# Design review: a nanobody against a DUF3168 domain-containing protein

The target was a DUF3168 domain-containing protein from Hyphomicrobiales.

Target sequence, possibly one domain of the protein: MSAPSHELVGLATARLRTYAPLTALIGANRVFLRVPDEERPPYVAMGEAVTRRSDVTCRRSTTVDLTVHAYSISSNSLQDVRAIADAVATALHDYPLALPTKRLVTLEHHGERVFYDVDGITGHAVVDFAAIIETP

Starting nanobody, numbered sequentially along the chain: QVQLQESGGGLVQPGGSLRLSCAASGFIDSILAMRWYRQAPGEEREFVAFIDWSSSFRNYADSVKGRFTISRDNGKNTLYLQMNSLKPEDTAVYFCVATFDESNTSWGQGTQVTVSS

All structures and outcomes here were computed, and none was confirmed by experiment.

## CDR1 and CDR2 at the target's loop and helix

L32Q in the binder was expected to raise affinity for the target. Leu32, in CDR1, had rested against target Pro96. Gln32 instead formed a hydrogen bond to that proline's backbone and lay against target Ala98, suggesting that an amide suited this exposed backbone better than a hydrocarbon. Elsewhere, binder Phe57 lost contact with target Pro100, and binder Asn59 lost its hydrogen bond to target Ser2. This mutant became the working design.

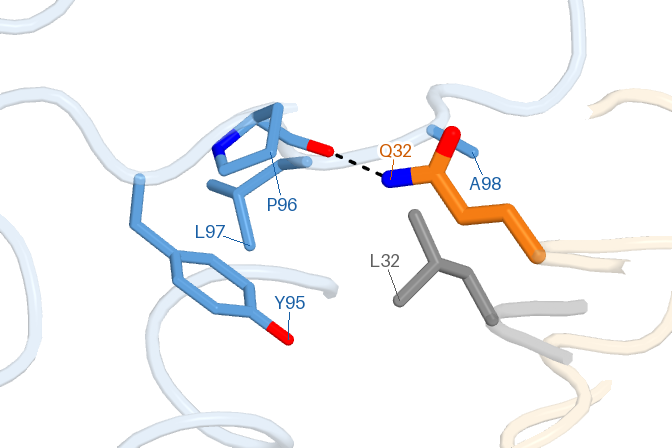
L32Q beside target Tyr95 to Ala98, with the old side chain in gray, the new one in orange and target residues in blue. These views use one predicted model apiece and draw its polar contacts as dashes; some don't hold up in repeat predictions, and the text doesn't count them.

For the mutant with Q32V and N59W, the predicted strength of binding grew. Val32 gave up the backbone hydrogen bond and only grazed target Ala98. In CDR2, where Asn59 had met just target Pro100, Trp59 also covered Ser2 and the helix residues His6 and Glu7. The broad indole ring probably outweighed the loss at position 32, although the replacements were not tested separately. Both were carried forward.

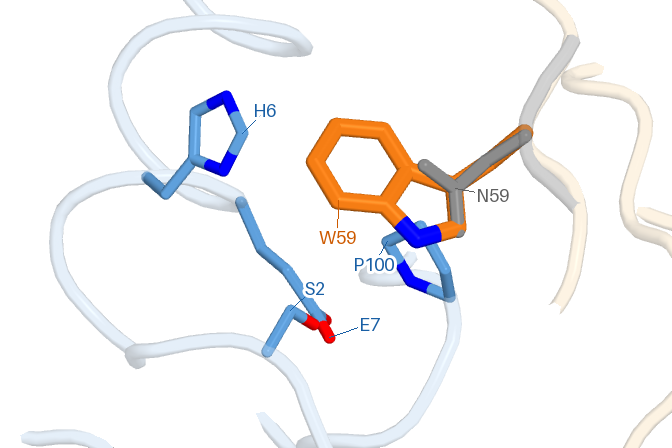
N59W with target Ser2, His6, Glu7 and Pro100.

## Along the target loop

The mutant with R35L and E102Y showed much poorer predicted binding. Arg35, in CDR1, had hydrogen-bonded to the backbone of target Leu99 and Pro100, which a leucine side chain cannot do. Glu102, in CDR3, had only brushed target Pro96 and Arg103 to Val105. The arginine therefore seemed the costlier loss, but the mutant could not be placed reliably on the target to check this. Neither replacement was kept.

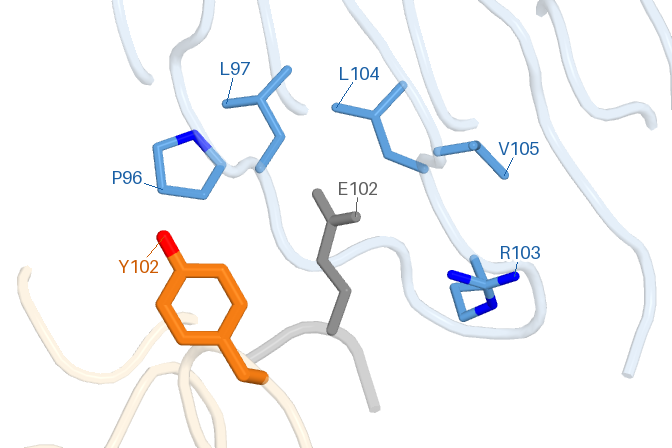
E102Y, overlaid on the earlier design's pose, near target Pro96, Leu97 and Arg103 to Val105.

F50Y with S54G in the binder was expected to lower affinity sharply. Phe50, in CDR2, had sat among target Leu11, Ala98, Leu99 and Pro100, while Ser54 had made only glancing contact with target Tyr95. No dependable complex emerged. A tyrosine hydroxyl may have been hard to accommodate in those nonpolar surroundings, though glycine could also have loosened CDR2. The working design stayed as it was.

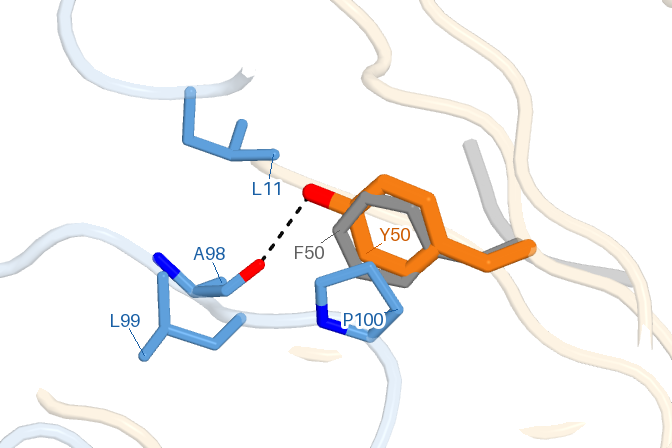
F50Y among target Leu11, Ala98, Leu99 and Pro100.

For the mutant with V32Q and T99Q, the computed strength of binding grew. Gln32 recovered its hydrogen bond to the backbone of target Pro96 and its packing against Ala98. In CDR3, Thr99 had made no lasting contact, whereas Gln99 lightly touched target Ala98. Binder Glu102 also gained a salt bridge to target Arg103. The result agreed with the earlier benefit of Gln32, without showing how much each replacement contributed. Both entered the working design.

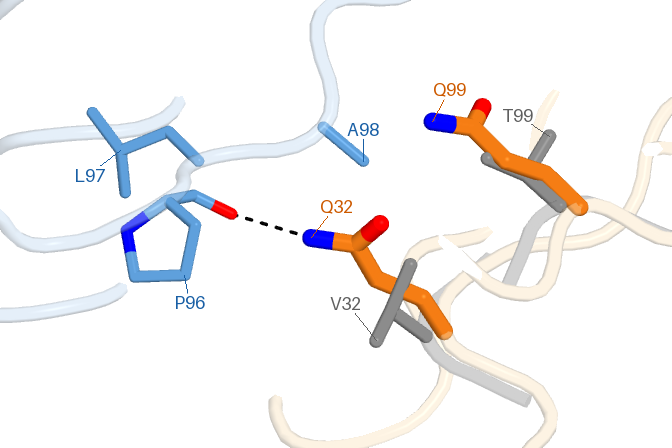
V32Q and T99Q beside target Pro96, Leu97 and Ala98.

## CDR2 around target Leu11

The mutant with F50Y and W59T showed far poorer predicted binding. It added a hydroxyl to the ring that had faced target Leu11 and Ala98 to Pro100, and removed the indole that had spanned Ser2, His6, Glu7 and Pro100. Either could have spoiled the packing, but the modelled arrangement was too uncertain to reveal new contacts. The pair was dropped.

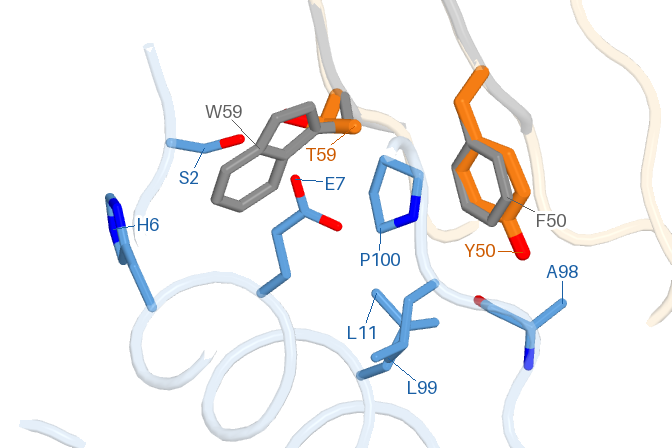
F50Y and W59T, overlaid on the earlier design's pose, with target Ser2, His6, Glu7, Leu11 and Ala98 to Pro100.

F50Q with F57L in the binder was expected to lower affinity greatly. Phe57 had lain along the target helix at Gly10, Leu11 and Ala14, and Phe50 had bridged Leu11 and the target loop. The mutant had no trustworthy placement. Leucine at least preserved nonpolar character, so the polar amide at position 50 seemed the likelier cause. Neither replacement was adopted.

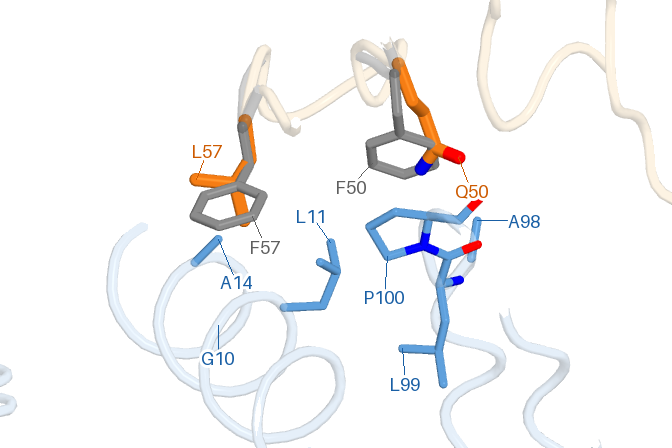
F50Q and F57L, overlaid on the earlier design's pose, with target Gly10, Leu11, Ala14 and Ala98 to Pro100.

For the mutant with D52I and F57P, the predicted strength of binding shrank markedly. Ile52 touched target Leu11, as Asp52 had, but Pro57 retained only Ala14, losing Gly10 and Leu11. Target Leu11 also lost contact with binder Phe50 while gaining it with Trp59. Proline covered less of the helix and may have distorted the CDR2 backbone, although a cost from Ile52 could not be excluded. The working design was retained.

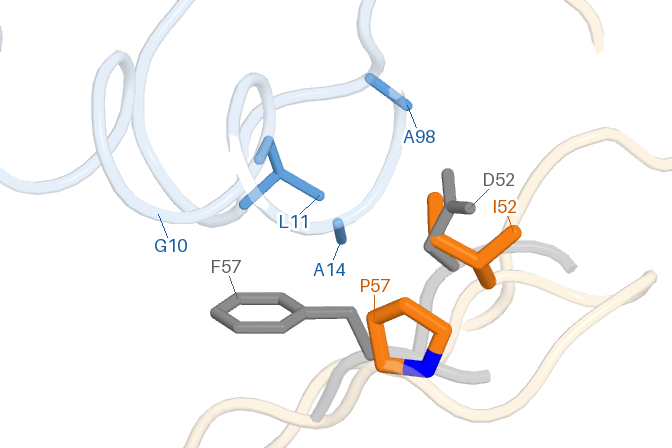
F57P and D52I near target Gly10, Leu11, Ala14 and Ala98.

## Binder position 59 and the loop-facing side chains

The mutant with R35N and W59Y showed much poorer modelled binding. Asparagine was probably too short to reproduce the hydrogen bonds from Arg35 to the backbone of target Leu99 and Pro100. Tyrosine offered a smaller ring to the patch around target His6 and Glu7. Without a credible complex, the two effects could not be told apart, and both replacements were set aside.

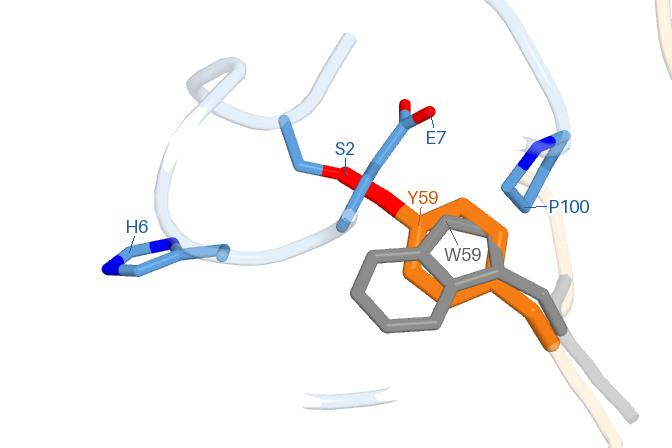
W59Y with target Ser2, His6, Glu7 and Pro100.

Q32Y with R35M in the binder was expected to lower affinity steeply. Gln32 and Arg35 had both hydrogen-bonded to the target loop's backbone, the former at Pro96 and the latter at Leu99 and Pro100. Methionine kept some of arginine's length but none of its side-chain donors, and tyrosine was bulkier and stiffer than glutamine. Loss of those bonds was a plausible explanation, though the binding geometry remained unresolved. Neither replacement was kept.

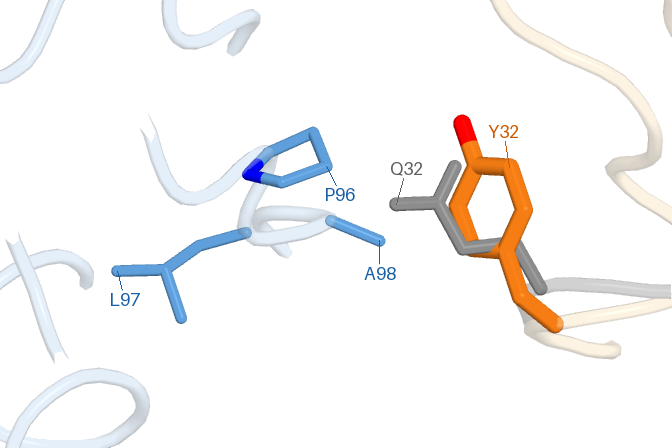
Q32Y, overlaid on the earlier design's pose, beside target Pro96, Leu97 and Ala98.

For the mutant with W59N and Q99D, the computed strength of binding shrank greatly. Asn59 hydrogen-bonded to target Ser2 and still met Pro100, but left His6 and Glu7 uncovered. Asp99 settled against target Ala98, which Gln99 had only grazed. Binder Gln32 added contacts with target Tyr95 and Leu97 and a hydrogen bond to the Ala98 backbone.

Meanwhile, binder Asp52 and Phe57 lost target Leu11 and Ala14, respectively, and the salt bridge to target Arg103 disappeared. A closer fit to the loop apparently did not compensate for reduced contact with the helix. The mutant was not carried forward.

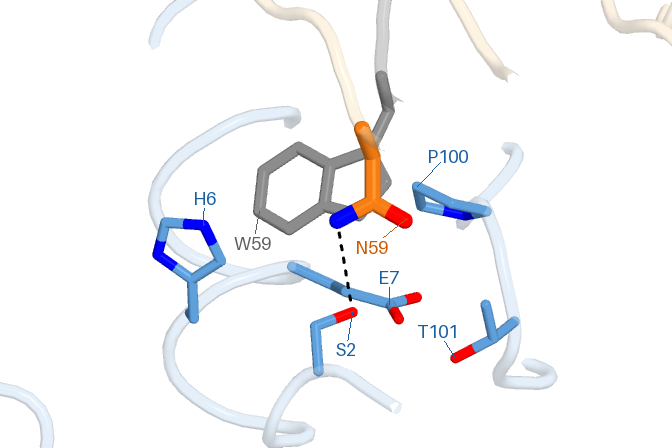
W59N with target Ser2, His6, Glu7, Pro100 and Thr101.

The mutant with S54R and W59T showed poorer predicted binding. Where Ser54 had scarcely reached target Tyr95, Arg54 lay against it and hydrogen-bonded both to it and to the Pro96 backbone. However, binder Gln32 lost its hold on target Pro96 and Ala98, and the salt bridge to target Arg103 was lost. Of the target residues that Trp59 had covered, Thr59 kept only Pro100. Arginine may have competed with Gln32 for the loop while threonine left the helix exposed. The working design did not change.

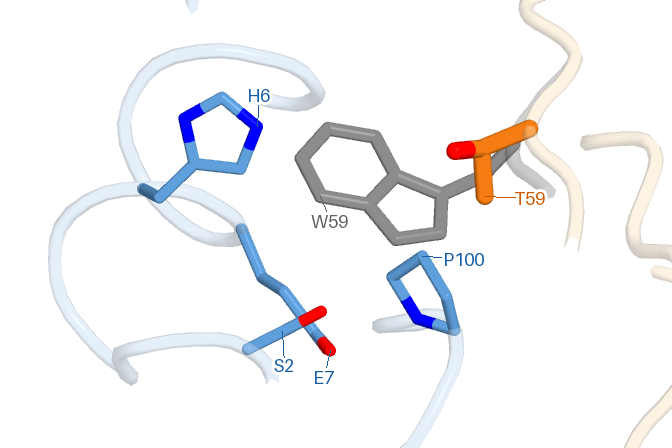
W59T with target Ser2, His6, Glu7 and Pro100.

## CDR3, the target helix and the adjoining loop

S54G with E102G in the binder was expected to leave affinity roughly intact. Neither glycine made steady contact, so the light touch on target Tyr95 was lost, along with the packing and salt bridge at target Arg103. These interactions seemed to contribute little, perhaps because water competes well for peripheral charges. The working design kept Ser54 and Glu102.

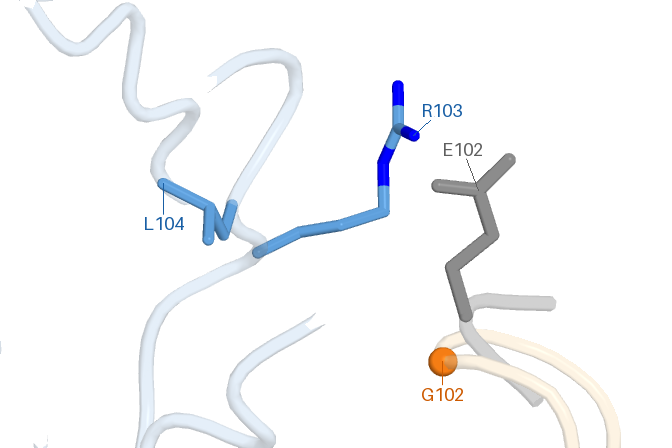
E102G near target Arg103 and Leu104.

For the mutant with F57L and D101T, the predicted strength of binding grew. Leu57 held target Leu11 and Ala14 but no longer met Gly10. Binder Trp59 gained contact with target Leu11 and a hydrogen bond to Ser2, and binder Gln99 closed onto target Ala98, while the salt bridge to Arg103 was lost. Neither Asp101 nor Thr101 in the binder's CDR3 touched the target consistently. The smaller leucine may have let its neighbours settle closer, but an indirect effect of D101T remained possible. Both replacements joined the working design.

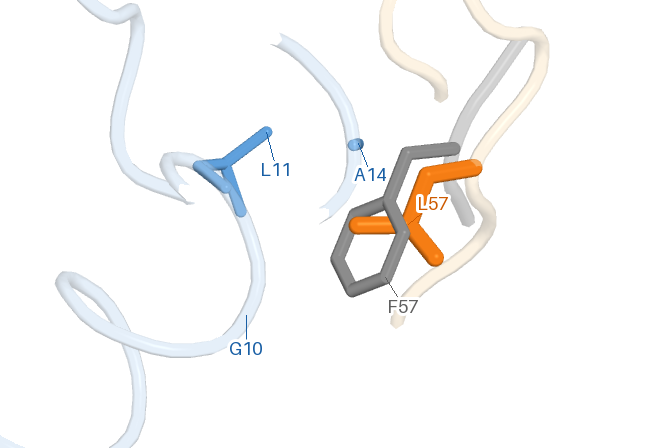
F57L against target Gly10, Leu11 and Ala14.

The mutant with Q32L and W59N showed far poorer predicted binding. Restoring these starting residues removed the amide that had bonded to the backbone of target Pro96 and the indole that had covered Ser2, His6, Glu7, Leu11 and Pro100. No reliable bound arrangement was found, but the decline fitted the earlier results at both positions. Neither replacement was kept.

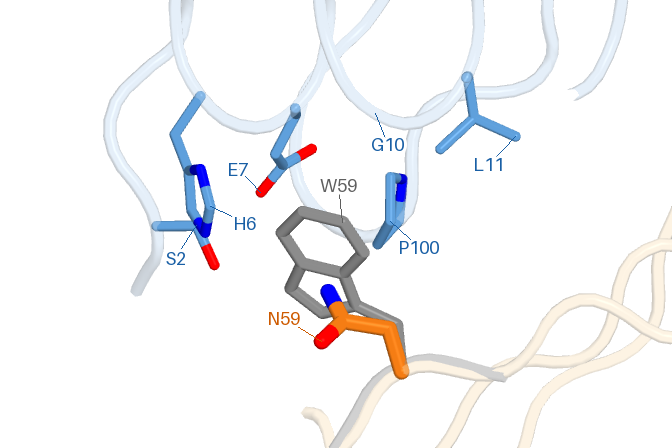
W59N, overlaid on the earlier design's pose, with target Ser2, His6, Glu7, Gly10, Leu11 and Pro100.

## The interface as a whole

The best design carried L32Q, F57L, N59W, T99Q and D101T. It was predicted to bind far better than the starting nanobody, and its interface was modelled with confidence.

Final nanobody: QVQLQESGGGLVQPGGSLRLSCAASGFIDSIQAMRWYRQAPGEEREFVAFIDWSSSLRWYADSVKGRFTISRDNGKNTLYLQMNSLKPEDTAVYFCVAQFTESNTSWGQGTQVTVSS

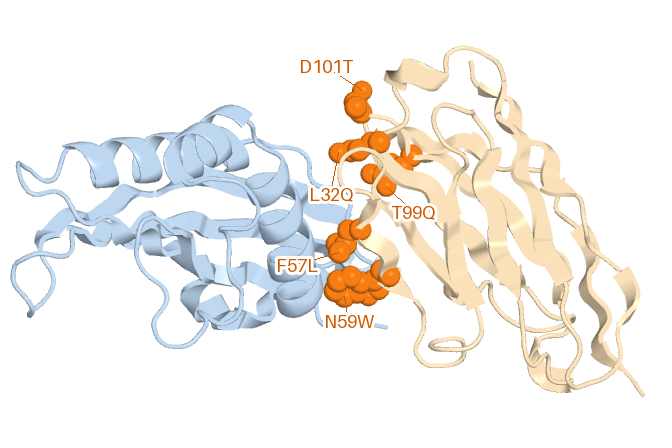
The whole final complex, with the target in pale blue, the binder in pale orange and side chains that differ from the start as orange spheres.

The predictions favored a binder that engaged the target's loop and helix together. Along the loop, they favored long hydrogen-bond donors, with binder Gln32 reaching the backbone of target Pro96 and binder Arg35 that of Leu99 and Pro100. Binder Gln99 and framework Phe47 added packing at target Ala98 and at Pro100 and Thr101, respectively.

Toward the helix, they favored largely nonpolar side chains on the binder: phenylalanine at 50 between target Leu11 and the loop, leucine at 57 against Leu11 and Ala14, and a broad tryptophan at 59 across Ser2, His6, Glu7, Leu11 and Pro100. Binder Asp52 and Ser55 also touched the helix, whereas Ser54 and Glu102 appeared dispensable.

Only L32Q was tested alone, so the other preferences were inferred from paired replacements and modelled contacts. On that evidence, the predictions argued against replacing binder Arg35, adding a polar group at 50, putting proline at 57 or shrinking Trp59, and against gaining loop contacts at the expense of the helix.